# Minibinder substitutions against a saurian C2 domain-containing protein

A lysine on a loop near the end of the target chain marks one edge of this binding site. The rest of the site is a face of β-strands and a second loop, which carries a tyrosine and a leucine. The target was a C2 domain-containing protein from Sauria, possibly a single domain of it, and the binder was a helical minibinder of 93 residues. All structures and binding changes came from a computational model, and none was measured.

Target sequence: MNAVSLSKTPSEHGDIQFSLSYNDYLGRLTVVVLRARGLKLQDESRAVSVYVKVSLMNHNKLVRSKKTAAVLGSPNPEYNESFSFKANQTELDTASLSLSVLQNTEEKPHMLGRVVVGPYMYSRGKELEHWNEMISKPKELVKQWHALCYST

Starting binder: SEDVIILDVLMEFIVVEVEKRGKVSYDDLDKVSDDIVDKFVKRLKKYLPDESEERLREIVKQVFKELREVIKDPLDEDELFDAVERIVFKILR

Folding the sequences together gives this model.
């Protein structure tokens, strides 16, 4: 069994690209939601719209969430929207960010996929590496792609 | 991202004033002079060297103008972050 097949899984639910930075002087965590790709839209309407909900969590409980504008009709939406969250340095050890890609429907939003970035307690792999790189590079925006997962 | 850099630079200066006073009032904002605006522009130029000083000056002036227009009671640090963030992202989106 070769290492490539063990280390790679095709993105079943698409991918999302975002940047992270932490300003330790201001105690603020910044997320720039850039784009998603390969989304598996519910093919029920040509007027499908998709947005990203960014949620700051602490102790695995919601602190605050913010939403992108919805983008119409694309499995590869572009957002380029920035969000700032208050998060003191002492809160970072128990903090995480959840990014959910949601499709508007007539009743309630349908989740297409989700990713969590945070410290080792909450994340692994690329998600953990992104978080740690953000921490190691104060005030610098660090950009990465992440595979979306469909599990709560 | 240009908007994040501008937000951070403005807030780093404003946080110093909030820590001195606890809150920032309309009167504090009314004292923002061209010299203070020039200091912001020079600092922004370090992170945004491809942006013209004229454009950066107009952005900074507009942020303070809009902040003065919405401040009715003195703002604490969290309220000030929210107001400046909203204004900066509105101007640059």

In the starting model, the binder's first helix lay against target N23, Y25, L26, T30, S82 and K139, the loop lysine. Its fifth helix met target R28, R64, K66, S82 and S84. Each round was built on and compared with the parent, meaning the best design up to that point. All substitutions were in the binder.

Round 1. The substitutions were D to I at position 3, in the first helix, and D to S at position 78, in the fifth. The bottom line was poorer predicted binding. Binder D3 had made a hydrogen bond to target S82, and binder D78 had only grazed target K86. The variant could not be placed reliably on the target, so there were no new contacts to read. Two negative charges went at once, and neither substitution could be blamed alone.

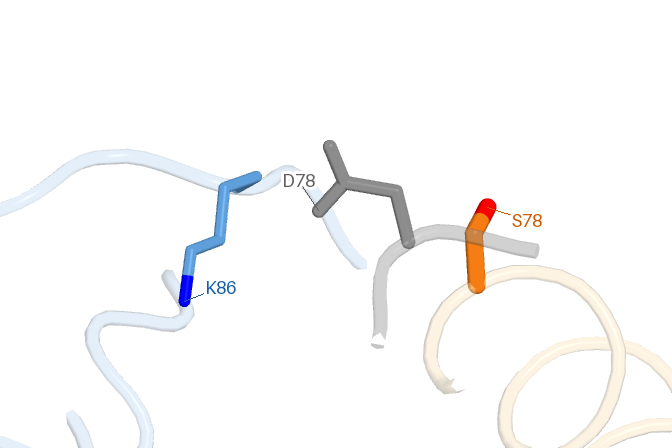
D to S at position 78 beside target K86, with the old side chain in gray, the new one in orange and target residues in blue. Each close-up shows one of several predicted models, with close polar atoms joined by dashes; the text counts only contacts that most of the models share.

Round 2. Binding-wise, the variant with D to E at position 3 was predicted to be impaired. Glutamate kept the charge but moved it out by one carbon, and the model found no dependable binding arrangement. The longer side chain may have been badly placed for the hydrogen bond to target S82 while offering nothing in its stead. Keeping the charge was not enough.

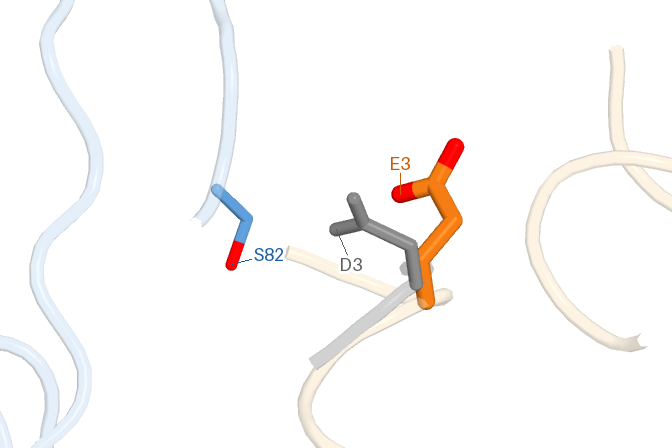
D to E at position 3, shown with target S82.

Round 3. Following E to P at position 85, the complex showed impaired predicted binding. Binder E85, in the fifth helix, had formed a salt bridge with target K66 and a hydrogen bond to the backbone of target S84. Proline can make neither, and it lacks the backbone NH that a helix uses for its own hydrogen bonding. Either effect could explain why the variant had no trustworthy docked structure.

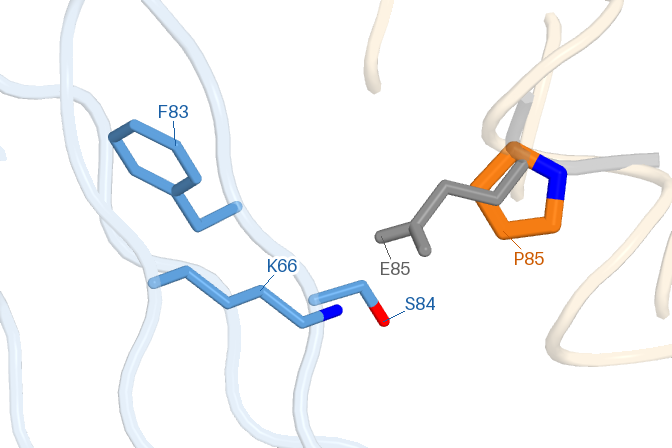
E to P at position 85, with the variant laid onto the earlier design's pose near target K66, F83 and S84.

Round 4. With E to R at position 19, the binder was predicted to associate with the target far more readily than the parent did. E19, in the first helix, had made no lasting contact, whereas R19 formed a hydrogen bond to the backbone of target Y25. Arginine is long and can donate to a backbone carbonyl, which a charged glutamate cannot do, so it plausibly tied this end of the helix to the target loop. The gain came despite the loss of a salt bridge between binder D82 and target R64. This variant became the parent.

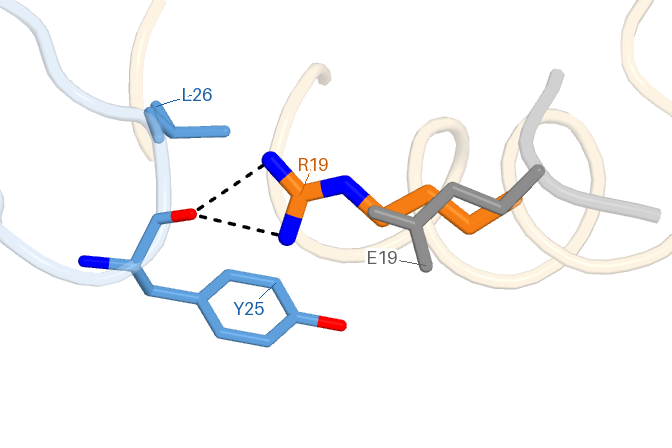
E to R at position 19, next to target Y25 and L26.

Round 5. For D to Y at position 78, the bottom line was weaker predicted binding. In the new parent, binder D78 formed salt bridges with target R28 and K86. Tyrosine still lay against K86 but could not pair with either charge, and binder V4 also lost contact with target L141. An acid probably suited this positively charged patch better than a neutral ring did.

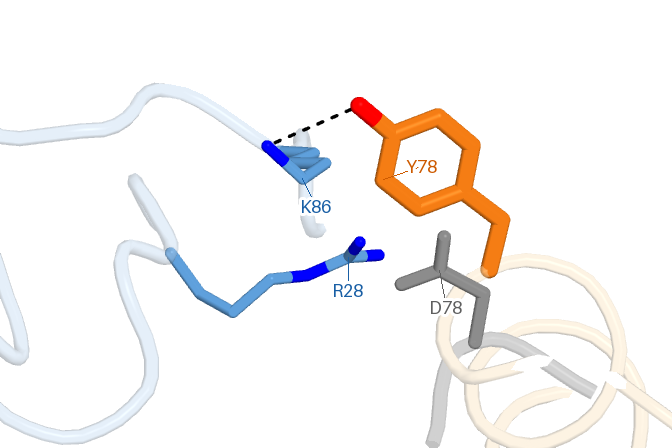
D to Y at position 78, with target R28 and K86.

Round 6. M to I at position 11 was combined with E to M at position 12. In binding terms, the variant was predicted to be severely impaired. Binder M11 had rested on target L26. Binder E12 had made a hydrogen bond to target N23 and a salt bridge with K139, while also lying against Y25 and L26. Methionine could offer similar bulk at position 12 but not the charge, and isoleucine at position 11 had less reach than the residue it replaced. No reliable complex emerged, and the two effects could not be separated.

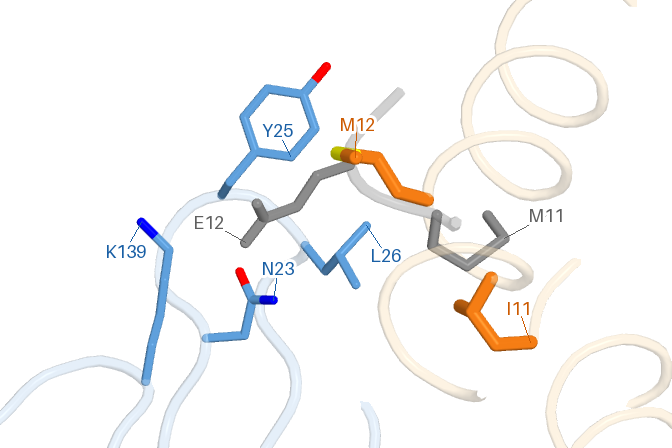
E to M at position 12 and M to I at position 11, among target N23, Y25, L26 and K139.

Round 7. After S to F at position 1, the modelled complex showed much weaker binding. Binder S1, just ahead of the first helix, had brushed target V32, S82 and L141. The ring gained no real packing and only skimmed S82 and L141. Meanwhile, binder D3 lost its hydrogen bond to target S82, and binder V4 came away from target L141. A bulky terminal residue appeared to unseat the start of the helix.

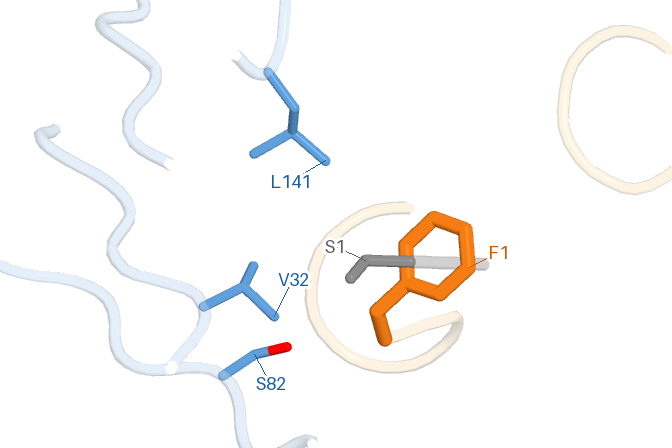
S to F at position 1, near target V32, S82 and L141.

Round 8. The variant with D to F at position 3 was predicted to engage the target more readily than the parent. The hydrogen bond to target S82 gave way to a ring pressed against target V32 and S82, and the binder shifted on the site. Binder V4 left target T30 and settled against S21, K139 and E140. A flat, nonpolar side chain probably suited the exposed valine, and the new packing seemed to outweigh the lost bond. Isoleucine had not helped here in round 1, although it had come with a second substitution. The F3 variant became the parent.

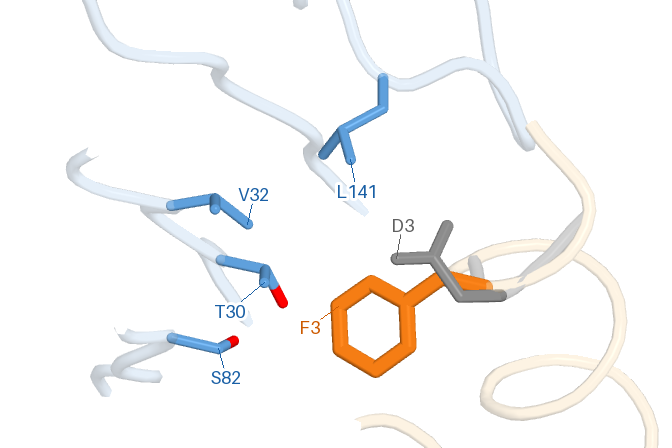
D to F at position 3, with the old binder laid onto the new pose beside target T30, V32, S82 and L141.

Round 9. The bottom line on E to D at position 77 was poorer predicted binding. Binder E77, in the fifth helix, had only just reached target L26, and the shorter aspartate made no stable contact. Binder V15 also lost its packing against target Y25 and L26, which may have mattered more than position 77's own slight contact. A new salt bridge between binder D82 and target K66 did not compensate.

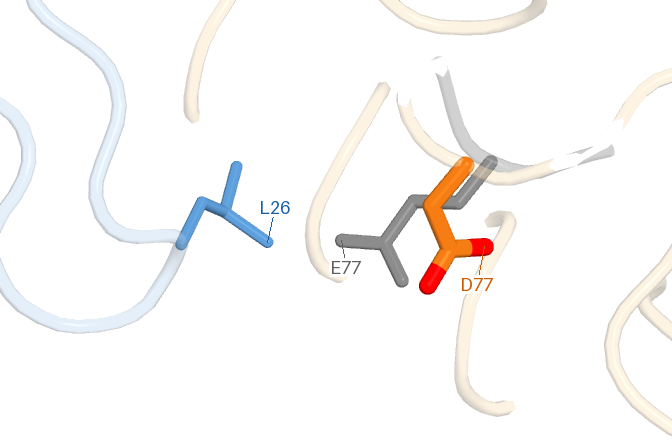
E to D at position 77, shown with target L26.

Round 10. E to G at position 12 came together with D to I at position 78. Binding-wise, the variant was predicted to be greatly impaired, and it had no credible placement on the target. Glycine removed the side chain that had touched target N23, Y25, L26 and K139, and it also tends to destabilize helices. Isoleucine could not replace the salt bridges from binder D78 to target R28 and K86. Both helices lost a charged contact, so the share due to each was unknown.

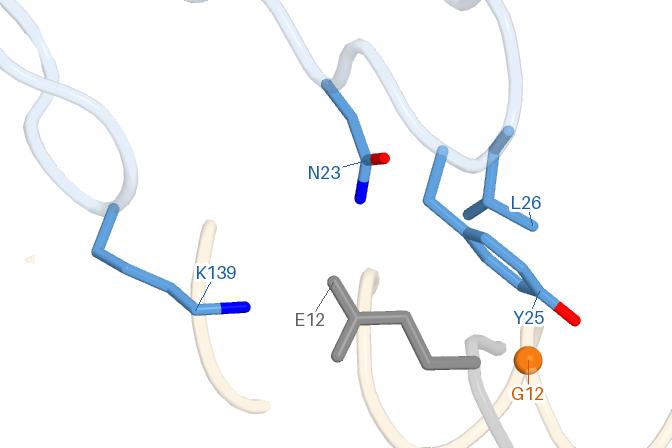
E to G at position 12, facing target N23, Y25, L26 and K139.

Round 11. Following F to E at position 89, the complex showed a large drop in predicted binding. Binder F89, in the fifth helix, had covered target V32, N80, E81 and S82, whereas E89 held no steady contact. Glutamate lacked the broad nonpolar face and may also have been repelled by target E81. The damage spread to the first helix, where binder F3 lost target V32 and binder V4 lost target S21 and K139. Binder F3 and F89 had shared V32, so one ring may have helped position the other.

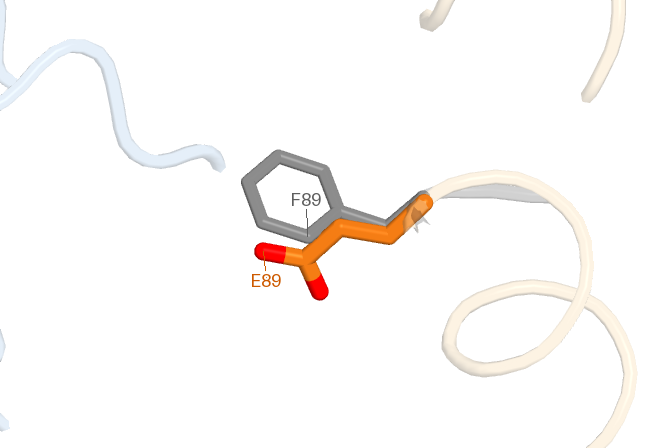
F to E at position 89, with the old binder laid onto the new pose and no target residue close enough to be drawn.

Round 12. With E to W at position 12, the binder was expected to associate far less readily than the parent, and the model could not dock it with confidence. This substitution isolated position 12. Tryptophan offered ample surface for target Y25 and L26, but no carboxylate for N23 and K139. Since the variants carrying methionine and glycine had also fared badly, the missing carboxylate was a more likely common cause than size.

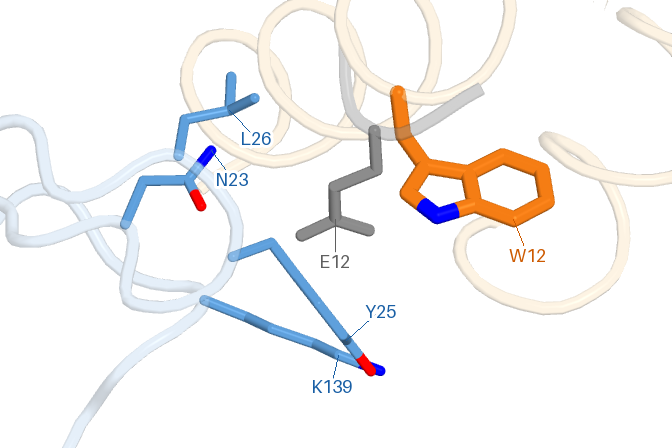
E to W at position 12, with target N23, Y25, L26 and K139.

Round 13. For F to M at position 81, the bottom line was reduced predicted binding. Binder F81, in the fifth helix, had lain against target L26, R28 and S84, and methionine kept only L26 and R28. Packing was also lost between binder F3 and target V32, binder V4 and target E140, and binder D8 and target K139. Several polar contacts appeared: a backbone hydrogen bond from binder S1 and a salt bridge from binder D8, both to target K139, and a hydrogen bond from binder E85 to the target S84 backbone. These evidently did not make up for the packing that the rigid ring had supported.

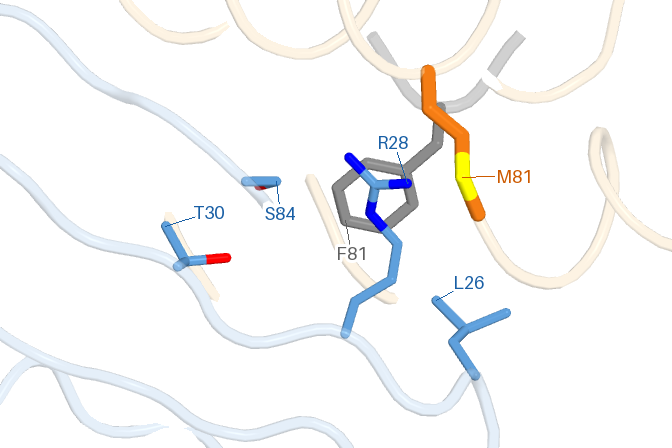
F to M at position 81, among target L26, R28, T30 and S84.

Round 14. As for binding, the variant with V to Y at position 4 was predicted to be heavily impaired. Binder V4 had nestled among target S21, K139, E140 and L141, where a strand meets the lysine's loop. No convincing complex was obtained with tyrosine. Its long, rigid side chain was probably too large for that space.

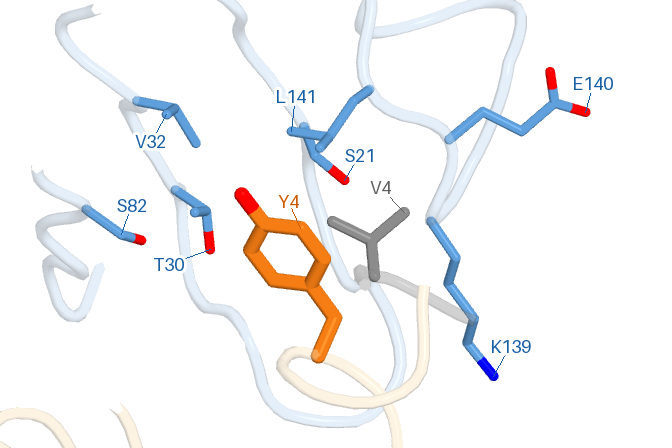
V to Y at position 4, surrounded by target S21, T30, V32, S82, K139, E140 and L141.

Round 15. Following F to Y at position 3 and F to Y at position 81, the complex showed sharply impaired predicted binding. Binder Y3 kept target S82 but lost V32, and binder Y81 kept target R28 and S84 but lost L26. Binder V4 came away from target S21, K139 and E140, and binder R43 ended up near the like charge of target K139. Each ring had gained a hydroxyl and lost its nonpolar partner, which suggested that added polarity fitted poorly, though neither substitution was tested alone.

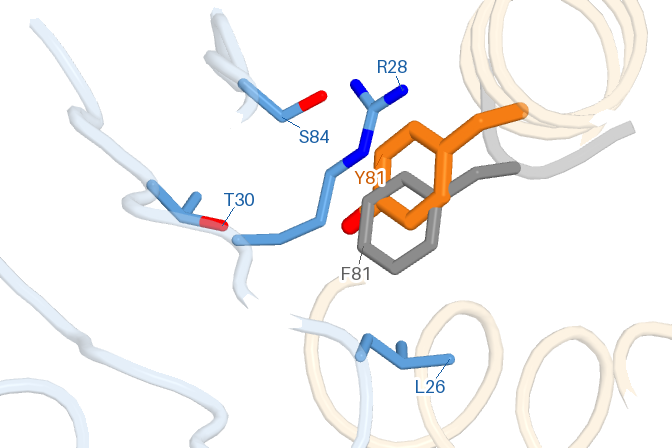
F to Y at position 81, beside target L26, R28, T30 and S84.

Round 16. With M to F at position 11 and Y to H at position 47, the binder was predicted to associate much less readily than the parent. Binder M11 had touched target L26, and binder Y47, in the third helix, had rested against target K139. Phenylalanine is less adaptable than methionine, and histidine offers a lysine a smaller, more polar ring than tyrosine does. With no reliable structure for the variant, either explanation remained possible.

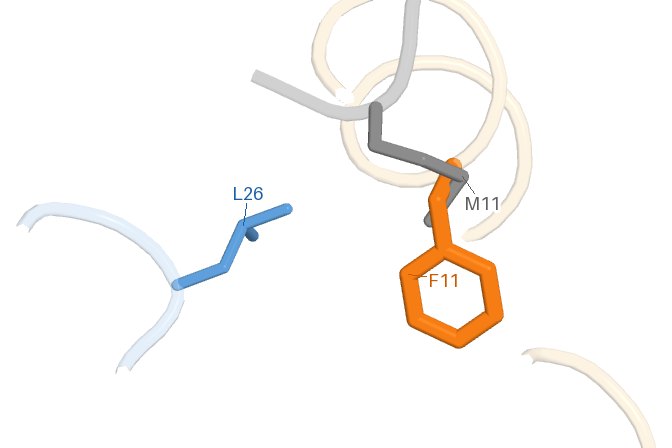
M to F at position 11, shown with target L26.

Round 17. V to I at position 4 was paired with D to Q at position 82, and the bottom line was improved predicted binding. Binder I4 kept the valine's contacts with target S21, K139, E140 and L141, and it also reached T30. Binder D82 had made a salt bridge with target R28 and a hydrogen bond to target S84, whereas Q82 made no persistent contact. Binder E85 gained a hydrogen bond to the target S84 backbone, and binder F81 lost target L26. One extra carbon plausibly filled the space that tyrosine had overfilled, but the credit belonged to the pair. Both substitutions were kept.

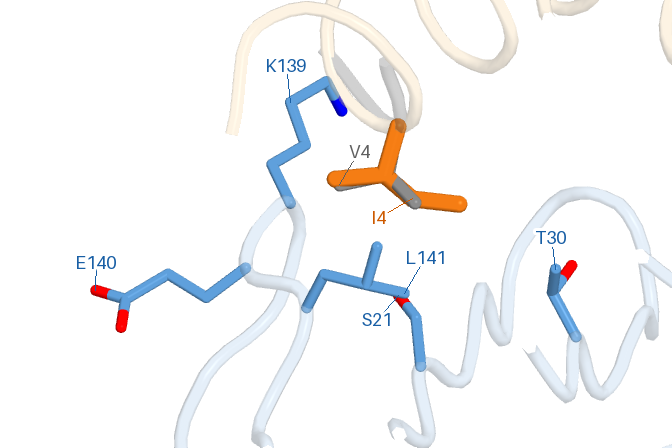
V to I at position 4, among target S21, T30, K139, E140 and L141.

The round 17 variant was the best design overall, with a confidently modelled interface and far better predicted binding than the starting binder. It carried E to R at position 19, D to F at position 3, V to I at position 4 and D to Q at position 82. The hydrogen bond from binder R19 was not among the final model's contacts, so that residue's lasting role was uncertain.

Final binder: SEFIIILDVLMEFIVVEVRKRGKVSYDDLDKVSDDIVDKFVKRLKKYLPDESEERLREIVKQVFKELREVIKDPLDEDELFQAVERIVFKILR

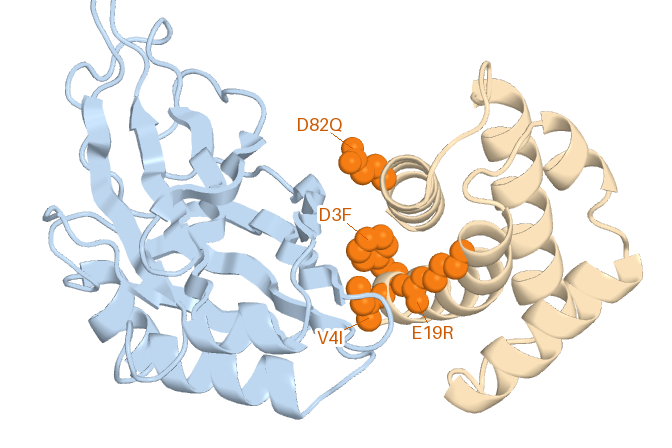
The whole final complex, with the target in pale blue, the binder in pale orange and the side chains that differ from the start as orange spheres.

For this target, the predictions favored nonpolar packing on the strands together with a few well-placed acids. Phenylalanines at binder positions 3 and 89 covered target V32 and S82, and a third at position 81 lay against target R28 and S84. Position 4 suited a compact, branched aliphatic residue, fitted between the strands and target K139 to L141. Binder M11 and V15 met the loop carrying target Y25 and L26, while binder I5, D8 and Y47 gathered around target K139.

Among polar side chains, the predictions favored glutamate at binder position 12 for target N23 and K139, aspartate at 78 for target R28 and K86, and glutamate at 85 for the strand from target S82 to S84. Arginine was preferred to glutamate at 19, and the acid at 82 was dispensable, at least alongside I4. The changes to avoid, by these predictions, were aromatic bulk at positions 1 and 4, loss of the acid at 12 or 78, shortening the acid at 77, proline at 85, and more polar or more flexible replacements for the three phenylalanines.